# Designing a minibinder against a Verrucomicrobiota amino acid transport protein

The surface this binder covers is mostly helical: a long run of aromatic and aliphatic side chains, with a cluster of charged residues at one end. It belongs to an amino acid transport protein from Verrucomicrobiota, and the sequence used may be just one domain of it.

Target sequence: MFNGYTILAGFVFGTIGWGAFSYGRKLELWKPIAIGLALMIYPYFFSNPWLLWGVGVALLVTLWFHHGE

The binder is an 84-residue minibinder that lays two helices along this surface.

Starting design: SEHERERAQLAEFLYSAVDIHAAINRAILDDVKADVVRKARERGPGGAEKARFDAAIVAIAERINEFQTKMMYAQVAEFIEAQQ

This is the structural model for those sequences.
Amino acid sequence: MFNGYTILAGFVFGTIGWGAFSYGRKLELWKPIAIGLALMIYPYFFSNPWLLWGVGVALLVTLWFHHGE
Amino acid sequence: SEHERERAQLAEFLYSAVDIHAAINRAILDDVKADVVRKARERGPGGAEKARFDAAIVAIAERINEFQTKMMYAQVAEFIEAQQ
């Protein structure tokens, strides 16, 4: 159950991370760059699906509030 | 057997998904690299420090892309093996 969720989380958050990185780099906004890079790498440091999805959601919420900065 | 055929189909699908993801990431990274170079030219000498910072960020993204691709292939391989 949780192995499938781990792979799915990596795809989803990794893709969003690349989008945020590209967005921040092109608009020269440091917060989206930092959040994007974090989203791209963090899934491979957690084995627990709950923690992995929780951290990913927290990063997305942070991005949503700070994407213009 | 039927079970092994289904597993092989799942493997083909997942590896193809990783390949597509990696191709998209490479395209995005190439576009960002071109944008960094363009902006460095536009800034001129007054933006040299910013250009170095941007180059460092791109280099980090290159390493992360390589790492991510390798880890995604490894994760898919482990997942497929677990589907015995």

All structures and binding changes here are computed predictions, not observations. Each round makes a mutation in the best design so far, called the reference, which at first is the starting design.

## Round 1: F to Y at position 79

Against the reference, F to Y at position 79 is predicted to leave binding about unchanged. Late in the binder's second helix, F79 rests on the target's N3 and I7. Tyrosine keeps these contacts and also touches the target's G4. Both residues offer a flat ring, and the added hydroxyl seems to matter little. The reference stays.

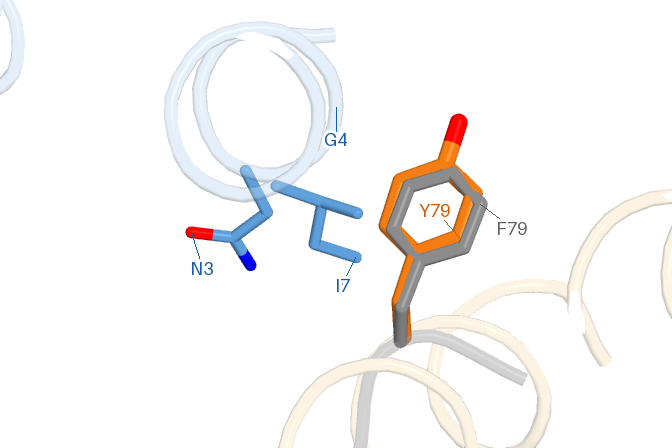
F to Y at position 79 beside the target's N3, G4 and I7, with the old side chain gray, the new one orange and target residues blue. The close-ups each come from a single predicted structure, whose polar contacts are dashed; the description keeps to bonds found in a majority of the models.

## Round 2: V to N at position 32

As long as V to N at position 32 is included, the binder is expected to outbind the reference. In the first helix, V32 lies against the target's F21, S22 and R25. Asparagine gives up F21 but hydrogen bonds to S22 and R25, and the binder's D35 gains a salt bridge to that same arginine. A polar side chain probably suits these polar neighbors better than a branched hydrocarbon does. This design becomes the reference.

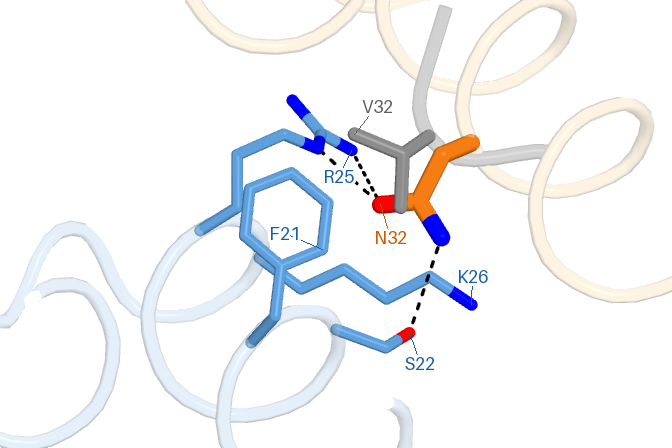
V to N at position 32, with the target's F21, S22, R25 and K26.

## Round 3: A to W at position 61

Swapping in A to W at position 61 is predicted to leave a far weaker binder. A61, in the second helix, sits against the target's W18 and F21. Tryptophan touches both and reaches the target's S22, but the binder's L29, D35 and I64 each lose packing. The likely problem is room: a large side chain in a snug spot disturbs the fit around it. Alanine stays.

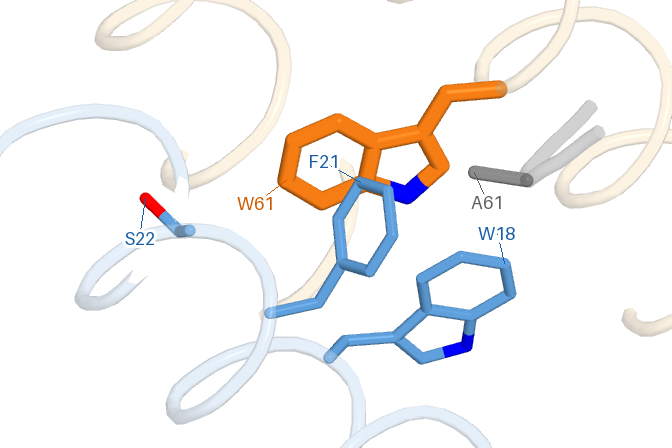
A to W at position 61, with the target's W18, F21 and S22.

## Round 4: K to F at position 39

Against the reference, K to F at position 39 is predicted to make a much poorer binder. K39, in the first helix, hydrogen bonds to the backbone of the target's K26, although it lies near the like charge of the target's R25. Phenylalanine finds no stable contact, and the salt bridge from the binder's K50 to the target's E28 disappears. Removing a repulsion apparently cannot make up for losing these polar links. Lysine stays.

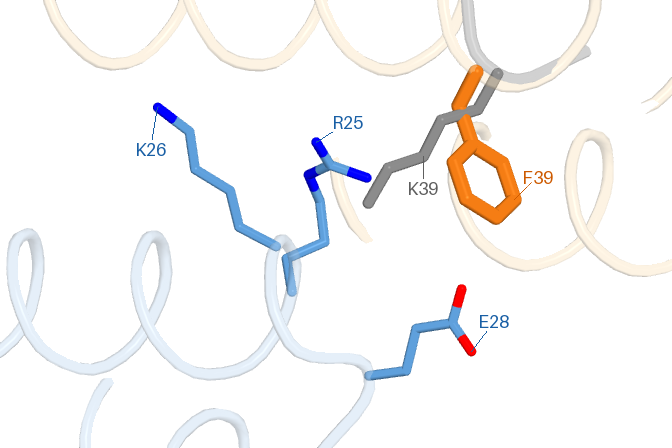
K to F at position 39, with the target's R25, K26 and E28.

## Round 5: M to L at position 71

With M to L at position 71 included, the binder is expected to underperform the reference. Both side chains lie against the target's Y44 from the second helix. With leucine, however, the binder's M72 loses that ring, and its distant K50 loses the salt bridge to the target's E28. Flexible, unbranched methionine may fit the tyrosine more easily, though the contacts give only a partial explanation. The mutation is dropped.

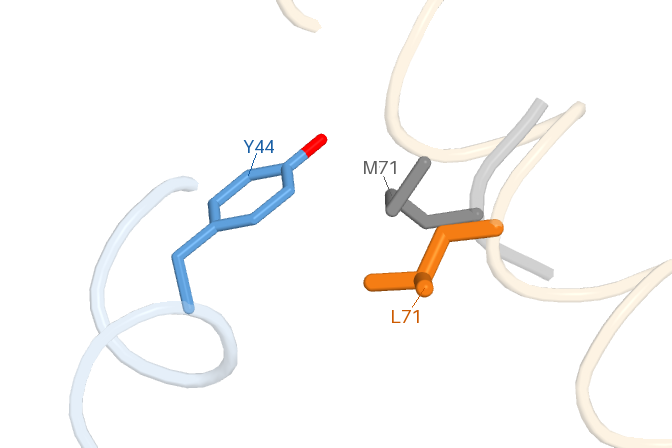
M to L at position 71, with the target's Y44.

## Round 6: E to W at position 78

Swapping in E to W at position 78 is predicted to leave an equally good binder. E78, late in the second helix, only grazes the target's F2, whereas tryptophan settles against it. An added aromatic contact at the rim of an interface evidently need not help. The reference is unchanged.

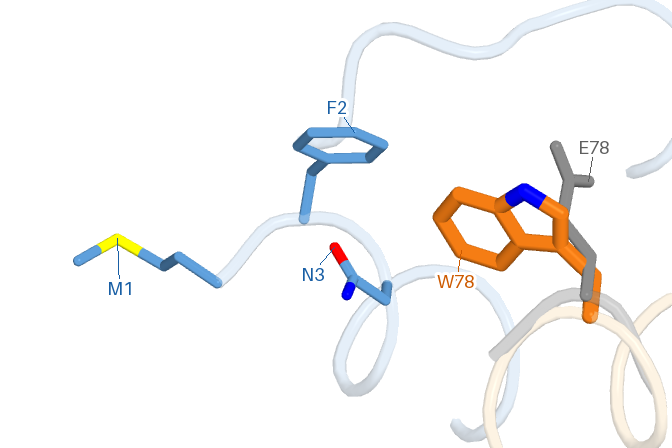
E to W at position 78, with the target's M1, F2 and N3.

## Round 7: A to R at position 61

Against the reference, A to R at position 61 is predicted to leave a far poorer binder. Alanine nestles against the target's W18 and F21, but the arginine variant cannot be placed reliably, so its contacts are unknown. Arginine and tryptophan differ in chemistry yet are both large, which suggests that size is the limit here. Alanine again stays.

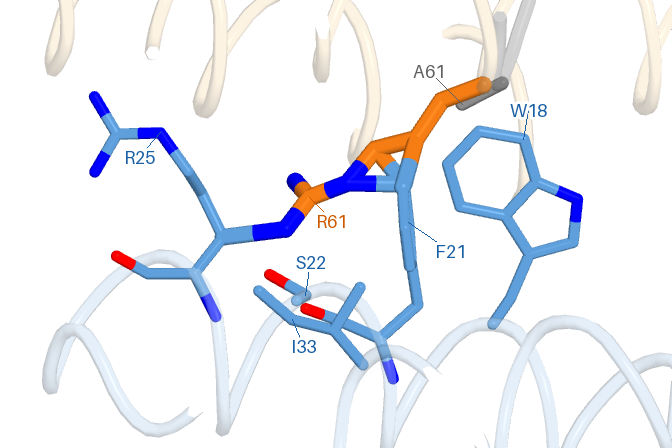
A to R at position 61, with the target's W18, F21, S22, R25 and I33.

## Round 8: D to Y at position 54

As long as D to Y at position 54 is included, the binder is expected to track the reference closely. D54, in the second helix, forms a salt bridge with the target's R25. Tyrosine instead leans on the target's E28, while the binder's V36 and V58 pack against R25 and its H21 loses a hydrogen bond to the target's T15. Either the changes offset one another or the salt bridge contributes little. The reference stands.

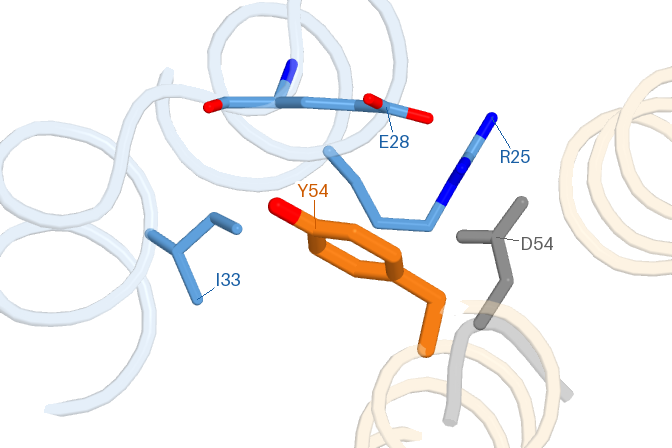
D to Y at position 54, with the target's R25, E28 and I33.

## Round 9: Q to R at position 75

Swapping in Q to R at position 75 is predicted to give a stronger binder. Q75, in the second helix, lies against the target's F2 and Y44. Arginine keeps both and adds hydrogen bonds to the backbone of the target's P43 and F46, where a helix gives way to a loop. Carbonyl oxygens are often left unpaired at the end of a helix, and arginine's length and hydrogen bond donors plausibly let it satisfy them. The reference now carries N32 and R75.

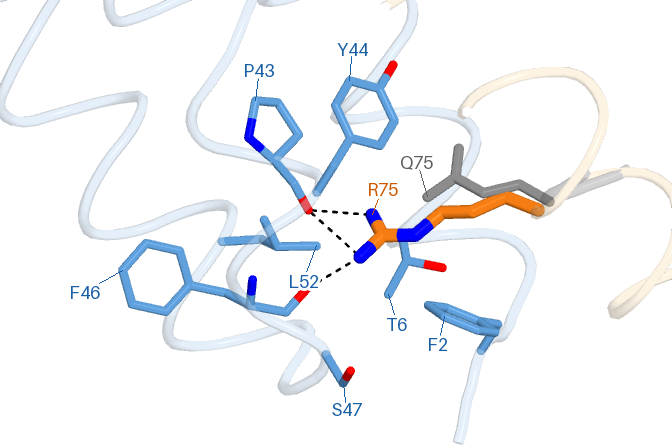
Q to R at position 75, with the target's F2, T6, P43, Y44, F46, S47 and L52.

## Round 10: I to V at position 64

Against the reference, I to V at position 64 is predicted to make little difference to binding. From the second helix, I64 covers the target's L37, M40 and I41. The shorter valine loses L37, while the binder's F67 picks up the target's I41 and F45. This hydrophobic patch seems to tolerate a small trim, perhaps because a neighbor compensates. Isoleucine is kept.

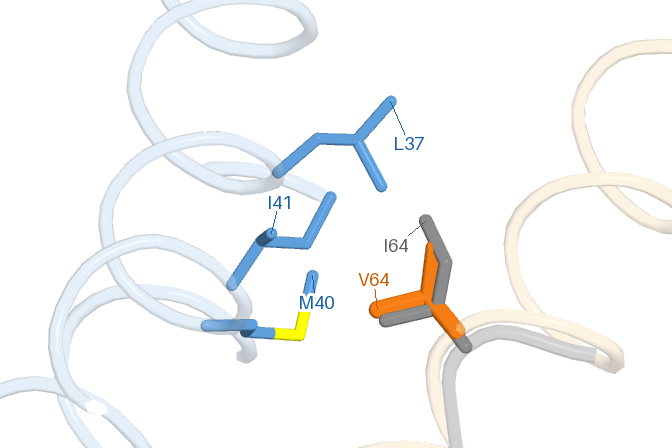
I to V at position 64, with the target's L37, M40 and I41.

## Round 11: N to S at position 32

With N to S at position 32 included, the binder is expected to stay level with the reference. Serine loses asparagine's hydrogen bonds to the target's S22 and R25 and only brushes its F21 and R25. The binder's K39 meanwhile gains a salt bridge to the target's E28. Asparagine's hydrogen bonds therefore look dispensable, and being compact and polar may matter more. N32 stays.

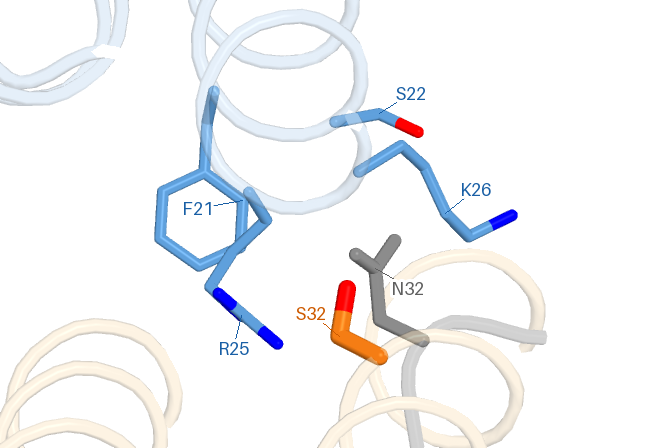
N to S at position 32, with the target's F21, S22, R25 and K26.

## Round 12: F to L at position 79

Swapping in F to L at position 79 is predicted to leave a weaker binder. In the current reference, F79 spans the target's N3, G4 and I7, but leucine reaches only I7. Since tyrosine is tolerated, the site probably prefers a flat ring that can lie over the glycine. Phenylalanine stays.

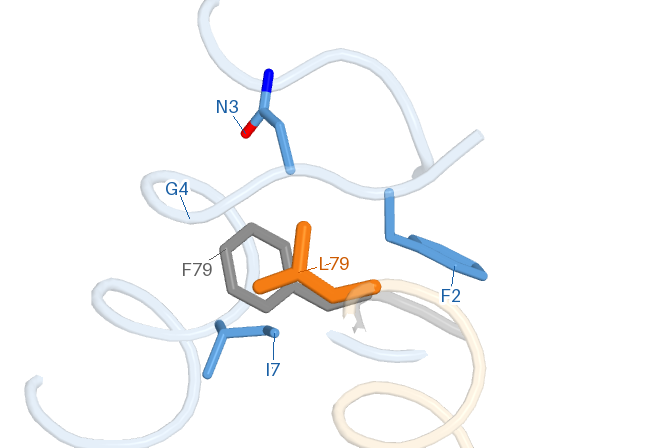
F to L at position 79, with the target's F2, N3, G4 and I7.

## Round 13: N to H at position 65

Against the reference, N to H at position 65 is predicted to yield a better binder. Both side chains meet the target's W18 from the second helix. Nearby, the binder's F67 gains the target's I41, and its Q68 loses packing on the target's Y44. Histidine's ring may fit tryptophan better than an amide does, but the contacts alone do not establish why. H65 joins N32 and R75 in the reference.

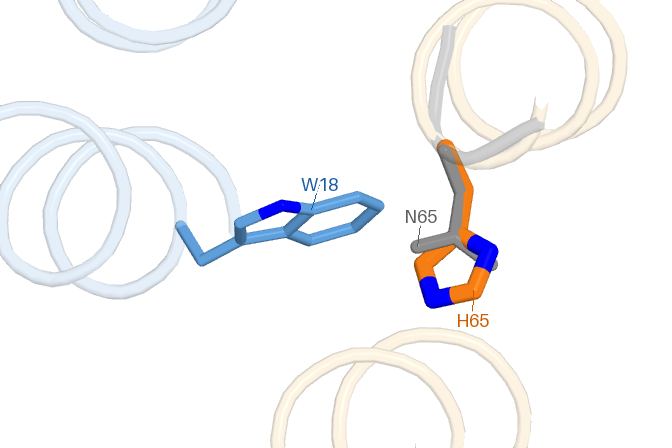
N to H at position 65, with the target's W18.

## Round 14: F to T at position 67

As long as F to T at position 67 is included, the binder is expected to fall far short of the reference. F67, in the second helix, bridges the target's I41 and Y44. Threonine touches only Y44, and the binder's M72 and R75 both lose their packing on that ring. A large hydrophobic side chain probably covers this patch and steadies the neighboring contacts. The mutation is dropped.

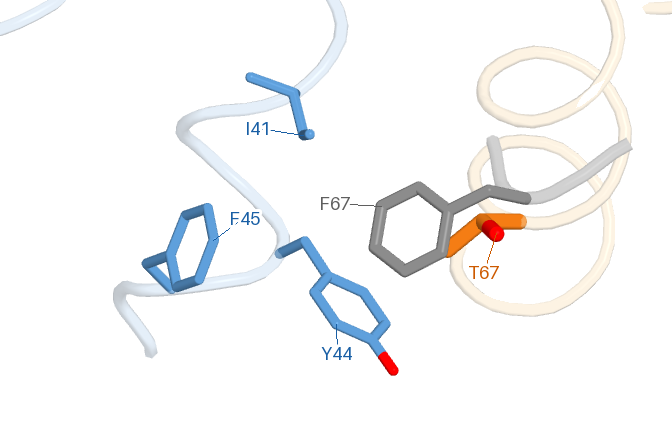
F to T at position 67, with the target's I41, Y44 and F45.

## Round 15: N to V at position 32

Swapping in N to V at position 32 is predicted to leave a much weaker binder. Valine regains the target's F21 but cannot hydrogen bond to its S22 or R25, and the binder's D35 loses its salt bridge to R25. Serine also lacks those hydrogen bonds yet is tolerated, so the likelier cost is pressing a hydrophobic group against polar partners. Asparagine stays.

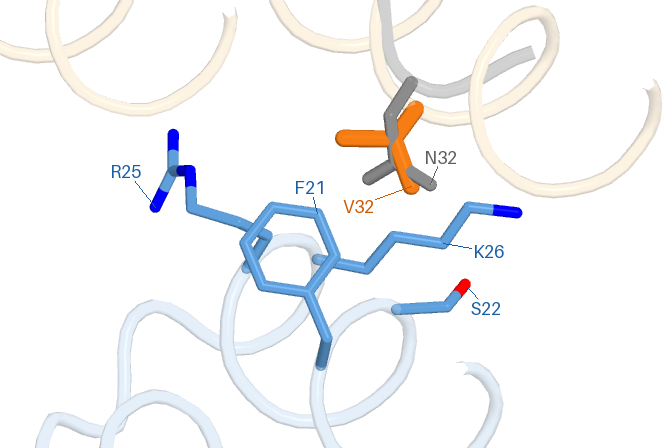
N to V at position 32, with the target's F21, S22, R25 and K26.

## Round 16: N to Q at position 25

Against the reference, N to Q at position 25 is predicted to make a far poorer binder. The binder's N25, in the first helix, rests on the target's W18, as does glutamine. In the second helix, however, I57, I64 and F67 lose the target's I33, L37 and I41, respectively, although the binder's Q68 gains contacts. The extra methylene may shift how the whole binder sits. N25 is kept.

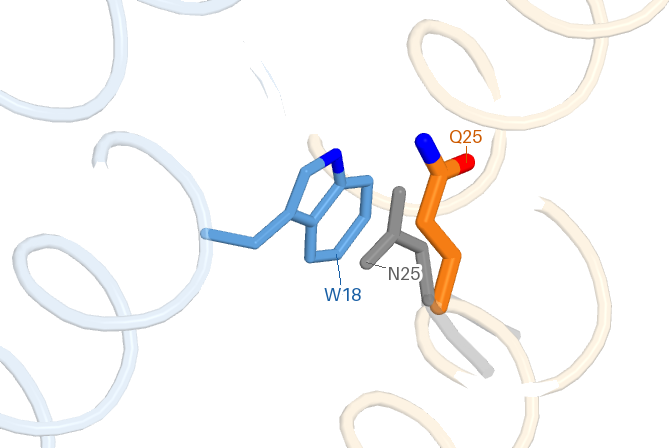
N to Q at position 25, with the target's W18.

## Round 17: D to A at position 54

With D to A at position 54 included, the binder is expected to perform much like the reference. Alanine gives up the salt bridge and scarcely reaches the target's R25, which the binder's V36 now touches. Together with the tyrosine result, this suggests that the bridge is expendable, perhaps because the binder's D35 also pairs with R25. The reference stands.

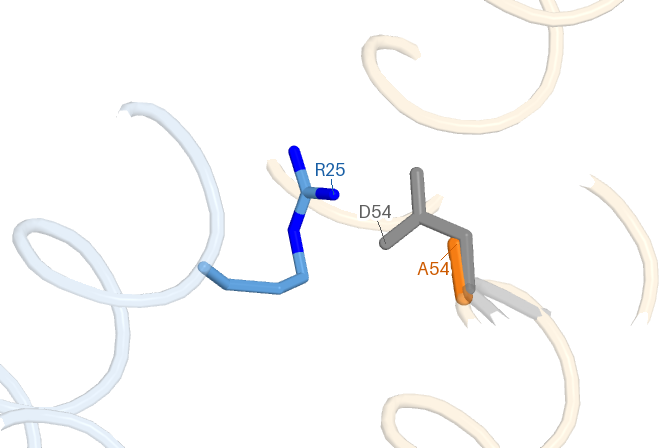
D to A at position 54, with the target's R25.

## What this target wants from a binder

The best design comes from round 13 and carries V to N at position 32, Q to R at position 75 and N to H at position 65. It is predicted to bind far better than the starting design, with a confidently modelled interface.

Final design: SEHERERAQLAEFLYSAVDIHAAINRAILDDNKADVVRKARERGPGGAEKARFDAAIVAIAERIHEFQTKMMYARVAEFIEAQQ

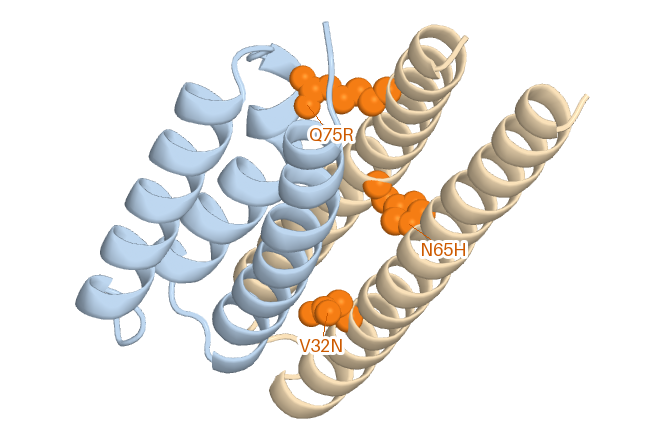
The whole final complex, with the target pale blue, the binder pale orange and the side chains that differ from the start as orange spheres.

Around the target's W18 and F21, the predictions favor a close fit: alanine at binder position 61, asparagine at 25 and histidine at 65. Around the target's Y44, they favor phenylalanine at binder position 67, methionine at 71 and an arginine at 75 that reaches the target's backbone. Binder position 79 does best with an aromatic ring over the target's N3, G4 and I7, while 64 accepts isoleucine or valine.

At the target's charged end, the predictions favor a compact polar residue at binder position 32 and lysine at 39. Positions 54 and 78 tolerate the changes tried, with no clear gain. The changes to avoid are added bulk at 61, extra length at 25, hydrophobic replacements at 32 or 39, leucine at 71, and loss of the ring at 67 or 79.